Antibody Fv mutations against a bacterial carrier domain protein

The target is a bacterial carrier domain-containing protein, possibly just one domain of it, with this sequence: MVRMEQIKEQLVFFLQNEIFDSSIRIDPDTDLFETGFDSFSLVKLLVFIEKKYNLRIPEEKLTEDTLRDVNRISELIYAFQKD

The site is a largely helical surface that combines residues from near both ends of the chain with neighbouring loops, mixing charged side chains with nonpolar ones.

The binder is an antibody Fv that starts as: VH: EVQLVQSGAEVKKPGASVKVSCKASGYTFDIYAIYWVRQAPGQGLEWIGEIFVYNGKKNFNEKFKSRATLTVDTSTSTAYLELSSLRSEDTAVYYCARLNYLAYWGQGTLVTVSS VL: DIQMTQSPSSLSASVGDRVTITCKASQNIYKALAWFQQKPGKAPKGLIRSASYLESGVPSRFSGSGSGTDFTLTISSLQPEDFATYYCQQDWNNPVTFGQGTKVEIK

Here is the predicted structure of the unmutated complex.
């Protein structure tokens, strides 16, 4: 089980390298929806989460508020991690 | 708007147990973990453990793992810490907190353990 | 366990002073460091998360820096309401651990 601060590092790395152009800087507070995070990006993110952490976040917990930035996404991953 | 309201002070004898409650409001209770931290008089902060509300998973400081029980009641949005086999060195203020992104702390519960 | 060592244990300062508090981790915690302020009889209050990010509502005179093992909390111009005890906390690995605290007192 990985603590939230480690999840933050891993998410920033993924978003920076797999979702966003290298000219767009991502940090934990970056509002993802204002930087072009769309439904395709969300699918890629959820696939990454399932693969990396072996978990699926319940659909009712996936809202614009909970997905707004890396801080909030890492809280979801941390909350739903299994041993 | 986020509030963590804890139960009142307790006085216990050595060997007894104490159960401290922490009622949450102003946020979606089942998304965030609840941390438990204590502070002995004149001392620093010591992490006891945490409980994940959604699945009931727990992480403990090994120091407390055999004596601490963490539970939640989602119907009342309340977390509980029970500490058993109390000793005088367990005298402390016990805090619940939501610390993952924005930090929110309960007001603290003084537990006094004396003969 | 990751040990967090704060320096100094206490300091005396005047209103308007620049105050610097350091926190050293016994191993690399990257940026997994938070700072808390605590006044007597009160619960701790979050100041800084992830080494350098101000919590909502925290005055801009507070700043955090560092990564790896060496971290700093700076108060650029000390105010009367800043006399308190300050704690660092790592959240990189279990168990979560705190520094022993730094008491900032009126000179």
């Amino acid at each position: 089980m990985v603590r939230m601060e480690q999840i933050k590092e891993q998410l920033v790395f993924f978003l920076q390298n797999e979702i966003f152009d290298s000219s767009i800087r991502i940090d934990p507070d970056t509002d993802l929806f204002e930087t072009g995070f769309d439904s395709f990006s969300l699918v890629k993110l959820l696939v990454f989460i399932e693969k990396k952490y072996n978990l699926r976040i319940p659909e009712e917990k996936l809202t614009e508020d909970t997905l707004r930035d890396v801080n909030r996404i890492s809280e979801l991953i941390y909350a739903f991690q299994k041993d | 708007e986020v509030q963590l309201v804890q139960s009142g002070a307790e006085v216990k004898k050595p060997g007894a147990s104490v159960k401290v409650s922490c009622k949450a409001s102003g946020y979606t209770f089942d998304i965030y973990a609840i941390y438990w931290v204590r502070q002995a008089p004149g001392q620093g902060l010591e992490w006891i453990g945490e409980i994940f509300v959604y699945n009931g998973k727990k992480n403990f400081n090994e120091k407390f793992k055999s004596r601490a029980t963490l539970t939640v009641d989602t119907s009342t949005s309340t977390a509980y810490l029970e500490l058993s086999s109390l000793r005088s060195e367990d005298t402390a203020v016990y805090y619940c907190a939501r610390l993952n992104y924005l930090a929110y702390w309960g007001q603290g519960t003084l537990v006094t353990v004396s003969s | 366990d990751i040990q967090m060592t704060q320096s100094p244990s206490s300091l005396s300062a005047s209103v308007g002073d620049r105050v610097t508090i350091t926190c050293k981790a016994s191993q690399n915690i990257y940026k997994a460091l938070a700072w808390f302020q605590q006044k007597p009889g009160k619960a701790p209050k979050g100041l800084i998360r992830s080494a350098s990010y101000l919590e909502s509502g925290v005055p801009s005179r507070f700043s955090g820096s560092g990564s790896g093992t060496d971290f700093t909390l700076t108060i650029s111009s000390l105010q009367p309401e800043d006399f308190a005890t300050y704690y660092c906390q790592q959240d990189w690995n279990n168990p979560v651990t705190f520094g022993q605290g730094t008491k900032v007192e009126i000179k």

Binder residues are marked VH or VL and numbered sequentially along each chain; unmarked residues belong to the target. All structures and binding outcomes here are computed, with no experimental measurement behind them.

1. Is predicted binding gained or reduced with VH Asn55 to Trp and VL Ala32 to Arg? Greatly reduced. In the starting design, VH Asn55 in CDR-H2 hydrogen-bonds to the Gln81 backbone, and VL Ala32 in CDR-L1 rests against Glu5. The variant cannot be placed reliably on the target, so crowding by the larger side chains is only a guess. Both mutations are dropped.

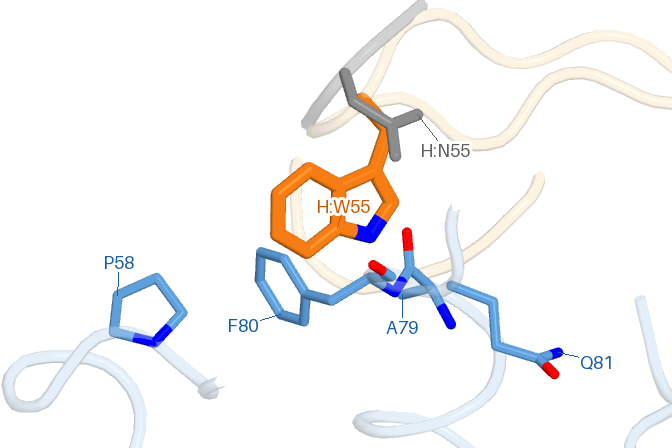
VH Asn55 to Trp is overlaid on the earlier pose near Ala79, Phe80 and Gln81, with the old side chain gray, the new one orange and target residues blue. Dashes in these pictures mark polar contacts in a single prediction; only those that persist from model to model count as bonds in the text.

2. Where does the VL Tyr53 to Ile variant stand relative to the starting design in modelled binding? Ahead, and it becomes the best design so far. This CDR-L2 tyrosine touches Asp27 and Asp29 and hydrogen-bonds to Asp27; isoleucine keeps only the Asp29 contact. Elsewhere, VH Lys57 gains a hydrogen bond to the Gln81 backbone and VL Tyr30 meets Glu9, while some VH packing is lost. Removing the ring may let the Fv settle more favorably.

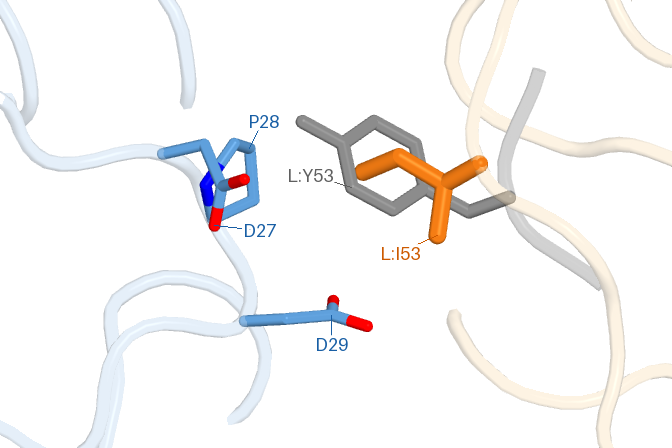
VL Tyr53 to Ile is shown beside Asp27, Pro28 and Asp29.

3. Assume VH Phe29 to Lys is introduced. Is binding predicted to drop? No, it is predicted to rise sharply, and the mutation is kept. The CDR-H1 phenylalanine has no lasting target contact, whereas lysine forms a salt bridge with Asp65. VH Ile31 also reaches Lys61, and the VH Asn100 backbone bonds to Lys8. This comparison alone cannot separate the value of adding lysine from that of removing phenylalanine.

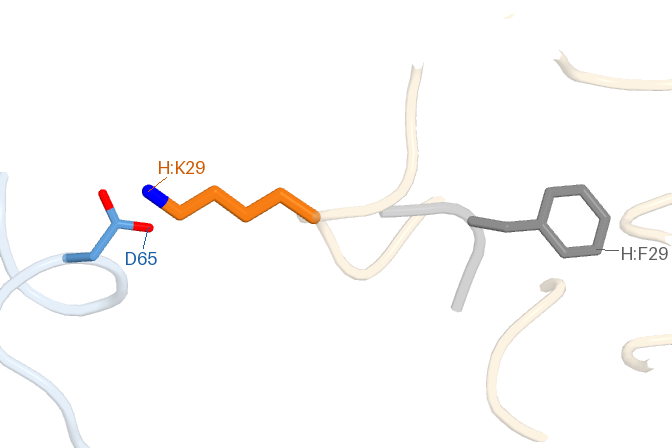
VH Phe29 to Lys appears with Asp65, the old binder overlaid on the new pose.

4. Should VH Tyr35 to Phe with VL Ala32 to Ser be considered a gain-of-binding variant? No, it is predicted to lose binding and is set aside. Without its hydroxyl, VH residue 35 cannot hydrogen-bond to Arg3, while VL Ser32 touches Glu5 just as alanine does. The VH Lys29 bridge to Asp65 and the VL Ile53 contact with Asp29 also disappear. Either mutation could be responsible.

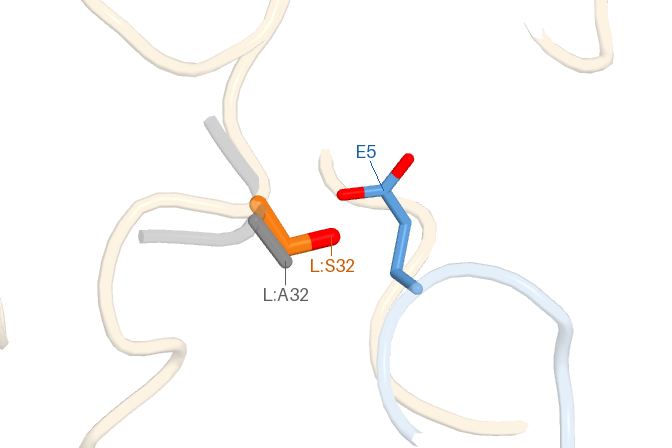
VL Ala32 to Ser is shown next to Glu5.

5. Would swapping the best design so far for the VH Glu50 to Gly variant improve predicted binding? No, it is a large setback, so glutamate stays. From CDR-H2, it forms a salt bridge with Arg3 and both hydrogen-bonds to and leans against Tyr78. Glycine reaches neither, the pose shifts, and CDR-H1 contacts with Arg3, Lys61 and Asp65 are lost. A polar side chain here probably helps hold the Fv in register.

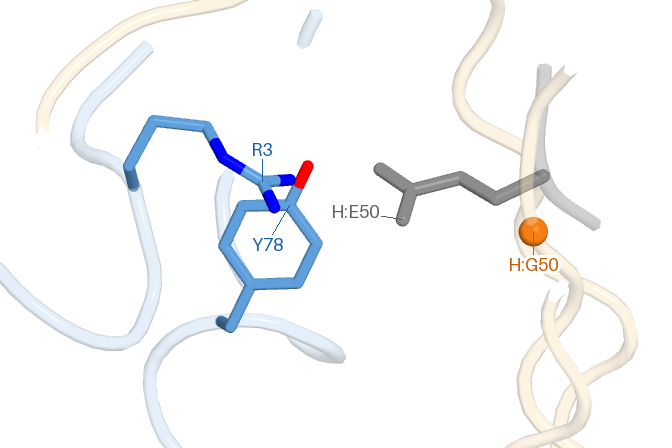
VH Glu50 to Gly is shown with Arg3 and Tyr78.

6. How does the VH Lys29 to Glu variant compare with the best design so far in predicted affinity? It matches closely, and lysine is retained. The Asp65 salt bridge goes, glutamate only grazes Arg72, and VH Ile31 picks up Leu76. Since reversing the charge is tolerated, the earlier gain probably owes more to replacing phenylalanine with a polar residue than to that particular bridge.

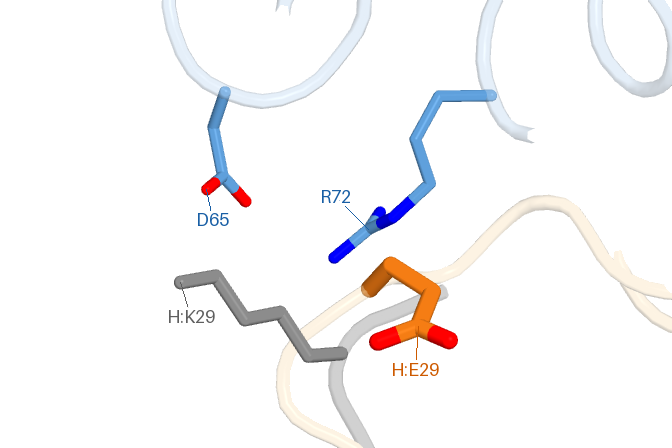
VH Lys29 to Glu is drawn with Asp65 and Arg72.

7. Is computed binding gained or reduced with VL Ile53 to Thr? Neither; it is about unchanged, and isoleucine stays. Threonine, also branched but smaller and more polar, gives up most of the contact with Asp29. That contact seems to matter little, which fits the idea that this position benefits mainly from being less bulky than tyrosine.

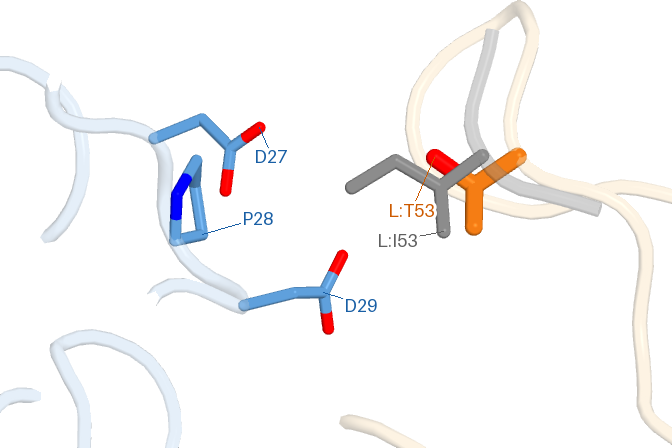
VL Ile53 to Thr appears beside Asp27, Pro28 and Asp29.

8. Where does the variant with VH Lys57 to Ile and VL Tyr30 to Asn stand in predicted binding? Far behind the best design so far, and it is discarded. VH Lys57 lies against Met1 and hydrogen-bonds to the Tyr78 backbone; isoleucine has no side-chain donor and merely brushes Met1 and Ala79. VL Asn30 keeps the Glu9 contact and adds a hydrogen bond. Losing lysine looks the likelier cause, though the pair leaves this unproven.

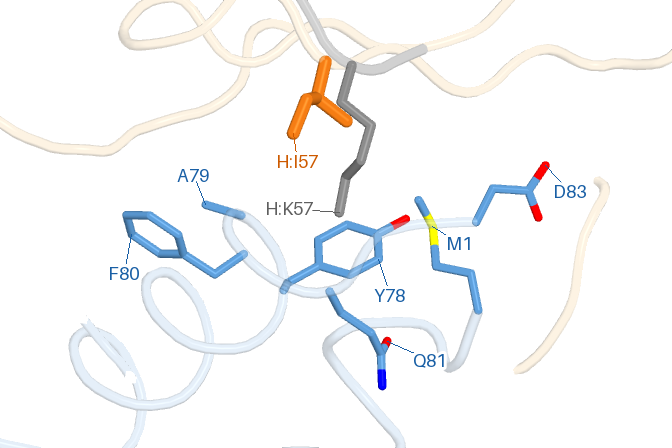
VH Lys57 to Ile is shown near Met1, Tyr78, Ala79 and Gln81.

9. Assume VH Ala33 to Ile and VH Phe52 to Leu are introduced. Is binding predicted to drop? No, it is predicted to rise, and both are carried forward. VH Ile33 reaches Met4 and Tyr78, where alanine makes no steady contact. VH Leu52 keeps the phenylalanine's contact with Ala79 but gives up Tyr78. The two may share this nonpolar patch more snugly. Meanwhile, VH Lys29 switches from Asp65 to Glu75, and VH Tyr35 loses its bond to Arg3.

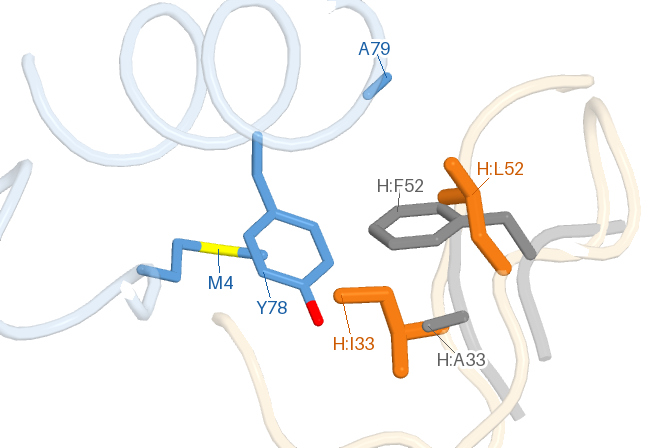
VH Ala33 to Ile and VH Phe52 to Leu are shown with Met4, Tyr78 and Ala79.

10. Should VL Asp91 to Asn be considered a gain-of-binding variant? No, its predicted effect is neutral, and aspartate remains. This CDR-L3 residue trades its salt bridge with Arg3 for side-chain and backbone hydrogen bonds to the same arginine, and still touches Glu5. A neutral polar group of similar size apparently substitutes for the charge.

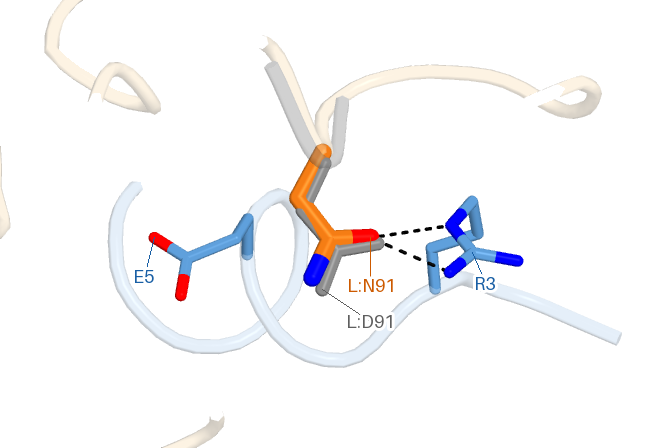
VL Asp91 to Asn is drawn with Arg3 and Glu5.

11. Would adopting VL Lys31 to Arg improve modelled binding? No, it is a lateral change and is not kept. The CDR-L1 lysine only skims Glu5 and Glu9, while arginine forms a salt bridge with Glu9. The new pairing brings no clear benefit, perhaps because it only repays the cost of drawing both charges away from water.

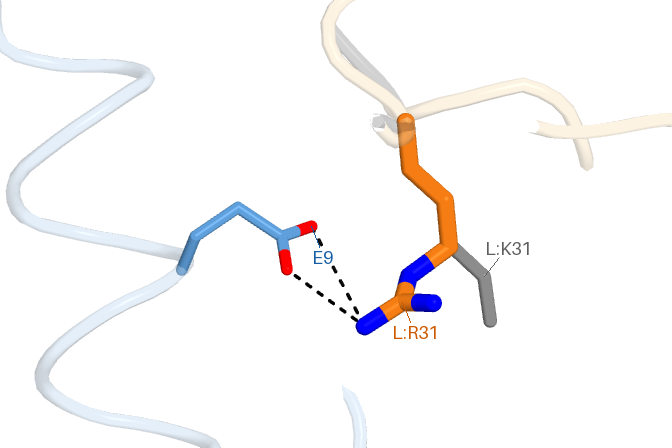
VL Lys31 to Arg is shown beside Glu9.

12. How does the variant with VL Arg49 to Leu and VL Asp91 to Glu compare in predicted affinity? It falls far short of the best design so far and is dropped. The framework residue VL Arg49 loses its salt bridge with Asp29, and leucine hardly reaches Glu59. The Fv takes a different pose, in which VL Glu91 leaves Arg3 and Glu5 to bond with Ser39 and touch Phe40 and Val43. The original pairings may help set the orientation, but neither mutation is tested alone.

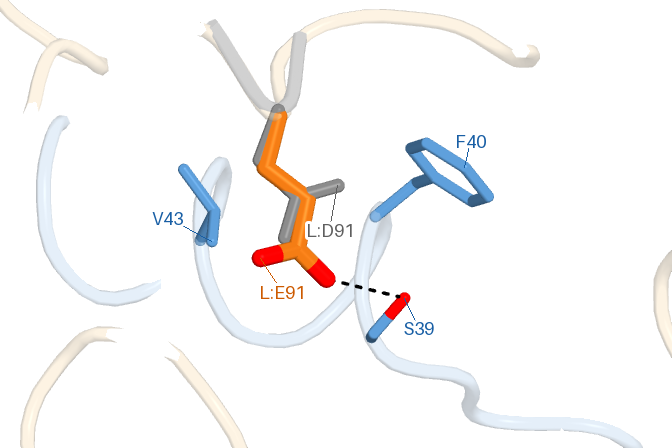
VL Asp91 to Glu appears with Ser39, Phe40 and Val43, the old binder overlaid on the new pose.

13. Is predicted binding gained or reduced with VH Lys29 to Phe and VH Leu52 to Phe? Reduced, so neither reversion is kept. VH Phe29 loses the Glu75 salt bridge and finds no replacement, while VH Phe52 regains Tyr78 alongside Ala79. The loss fits a preference for a polar residue at VH position 29, although the ring at VH position 52 may also contribute.

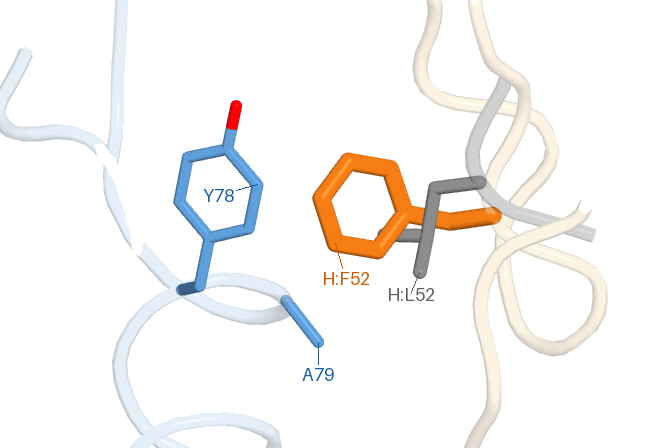
VH Leu52 to Phe is shown with Tyr78 and Ala79.

14. Where does the variant with VH Tyr35 to Gln and VL Val96 to Asp stand in computed binding? Far behind the best design so far, and it is rejected. Both original residues lightly touch Arg3. Glutamine loses contact, while aspartate forms a salt bridge with it. However, VH Lys29 and VH Asp30 lose their bridges to Glu75 and Lys61, and VH Lys57 releases the Gln81 backbone. Remodelling around Arg3 may disturb more than it adds.

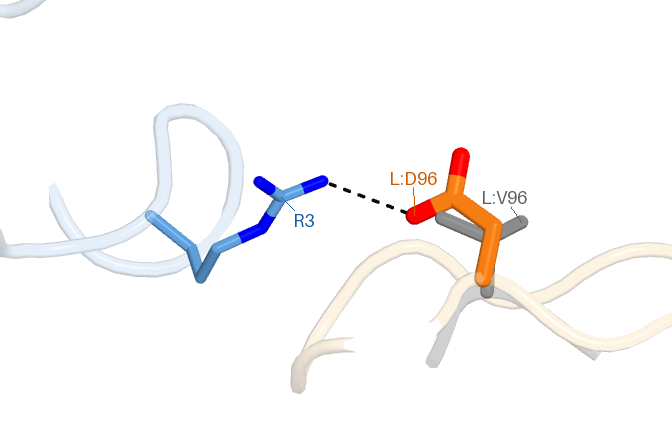
VL Val96 to Asp is drawn next to Arg3.

15. Assume VH Glu50 to Gln is introduced. Is binding predicted to drop? No, it is predicted to stay about level, and glutamate is retained. Glutamine replaces the Arg3 salt bridge with a hydrogen bond and still bonds to Tyr78. Set beside the glycine result, this suggests that reach and hydrogen bonding matter more here than negative charge.

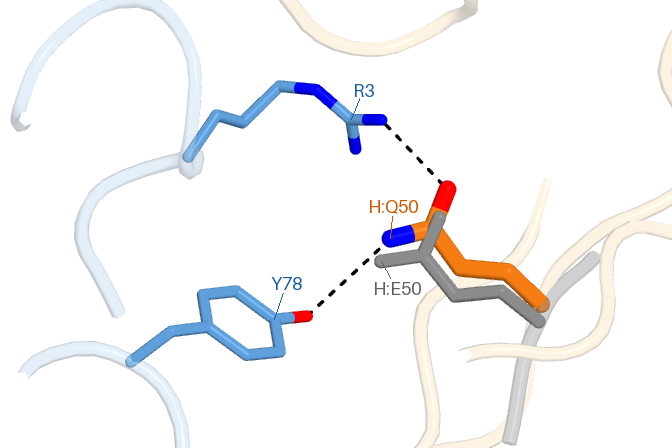
VH Glu50 to Gln appears with Arg3 and Tyr78.

16. Should VH Asp30 to Thr with VH Asn100 to Asp be considered a gain-of-binding variant? No, the prediction is neutral, and neither is adopted. VH Thr30 gives up the salt bridge to Lys61. In CDR-H3, VH Asp100 preserves the Met4 contact and the backbone bond to Lys8, but brings its negative charge close to Glu75. These changes look unfavorable, so the contacts do not explain the level result.

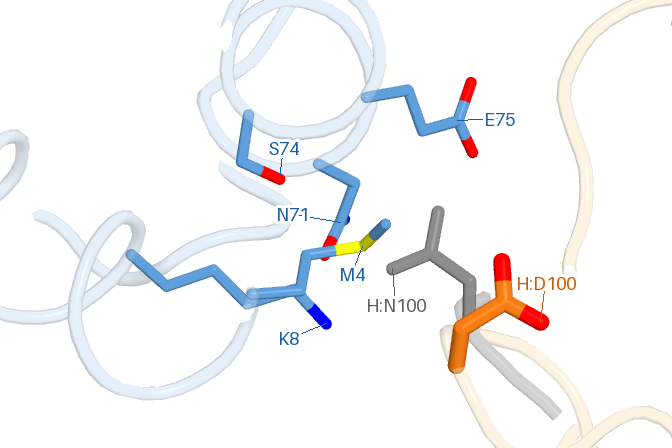
VH Asn100 to Asp is shown among Met4, Lys8, Asn71, Ser74 and Glu75.

17. Would swapping the best design so far for the VL Asp91 to Tyr variant improve predicted binding? No, it is a major setback, and aspartate stays. Aspartate pairs with Arg3 and sits against Glu5, whereas the tyrosine variant yields no trustworthy pose. Since asparagine is tolerated, the ring's bulk is a likelier problem than the missing charge.

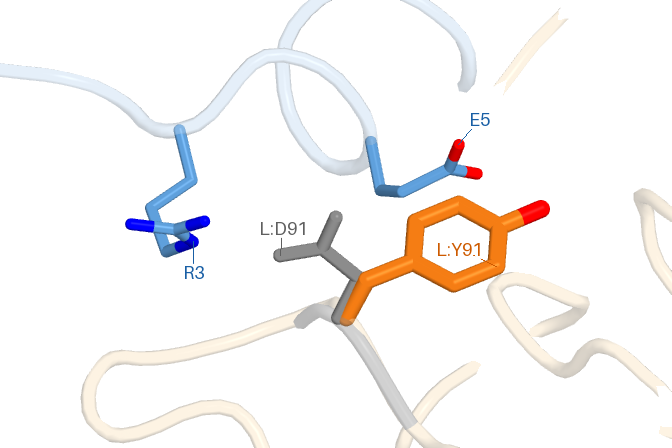
VL Asp91 to Tyr is overlaid on the earlier pose beside Arg3 and Glu5.

18. How does the variant with VL Asp91 to Glu and VL Trp92 to Thr compare in expected affinity? It falls far short of the best design so far and is not kept. VL Glu91 maintains the contacts with Arg3 and Glu5. VL Trp92 spreads over Glu5, Gln6 and Glu9 and bonds to Gln6 through its backbone, but threonine scarcely meets Arg3 and Gln6. VL Asn93 also loses its Gln6 bond. Removing the broad ring plausibly explains the loss, though the longer glutamate may share the blame.

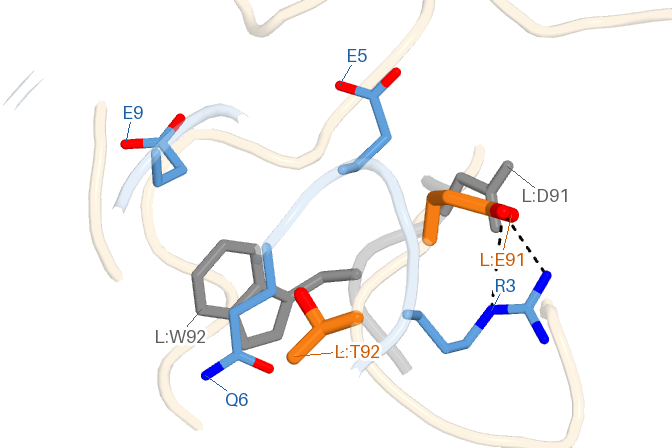
VL Asp91 to Glu and VL Trp92 to Thr are shown with Arg3, Glu5, Gln6 and Glu9.

The best design overall is variant 9, which carries VH Phe29 to Lys, VH Ala33 to Ile, VH Phe52 to Leu and VL Tyr53 to Ile. It is predicted to bind far better than the start, and its interface is modelled with confidence.

Its sequence is: VH: EVQLVQSGAEVKKPGASVKVSCKASGYTKDIYIIYWVRQAPGQGLEWIGEILVYNGKKNFNEKFKSRATLTVDTSTSTAYLELSSLRSEDTAVYYCARLNYLAYWGQGTLVTVSS VL: DIQMTQSPSSLSASVGDRVTITCKASQNIYKALAWFQQKPGKAPKGLIRSASILESGVPSRFSGSGSGTDFTLTISSLQPEDFATYYCQQDWNNPVTFGQGTKVEIK

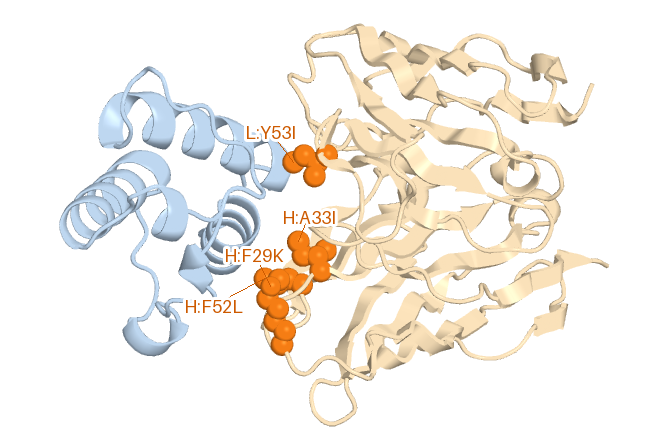
The final complex shows the target in pale blue and the binder in pale orange, with side chains that differ from the start as orange spheres.

What does this target want from a binder? Around Arg3, the predictions favor polar side chains of suitable size, charged or not: Glu or Gln at VH position 50, which also reaches Tyr78, and Asp or Asn at VL position 91. Over Met4, Tyr78 and Ala79, they favor the aliphatic pair VH Ile33 and VH Leu52. They also prefer Lys or Glu to Phe at VH position 29, and compact Ile or Thr to Tyr at VL position 53.

VL Trp92 along the helix bearing Glu5, Gln6 and Glu9, VH Lys57 at the backbone near the target's C-terminus, and VL Arg49 opposite Asp29 all appear worth preserving, although that evidence comes from paired mutations. The predictions argue against glycine at VH position 50, tyrosine at VL position 91, and enlarging VH position 55 and VL position 32 together. They give little reason to chase extra salt bridges: one to Glu9 leaves predicted binding level, and another to Arg3 accompanies a large loss.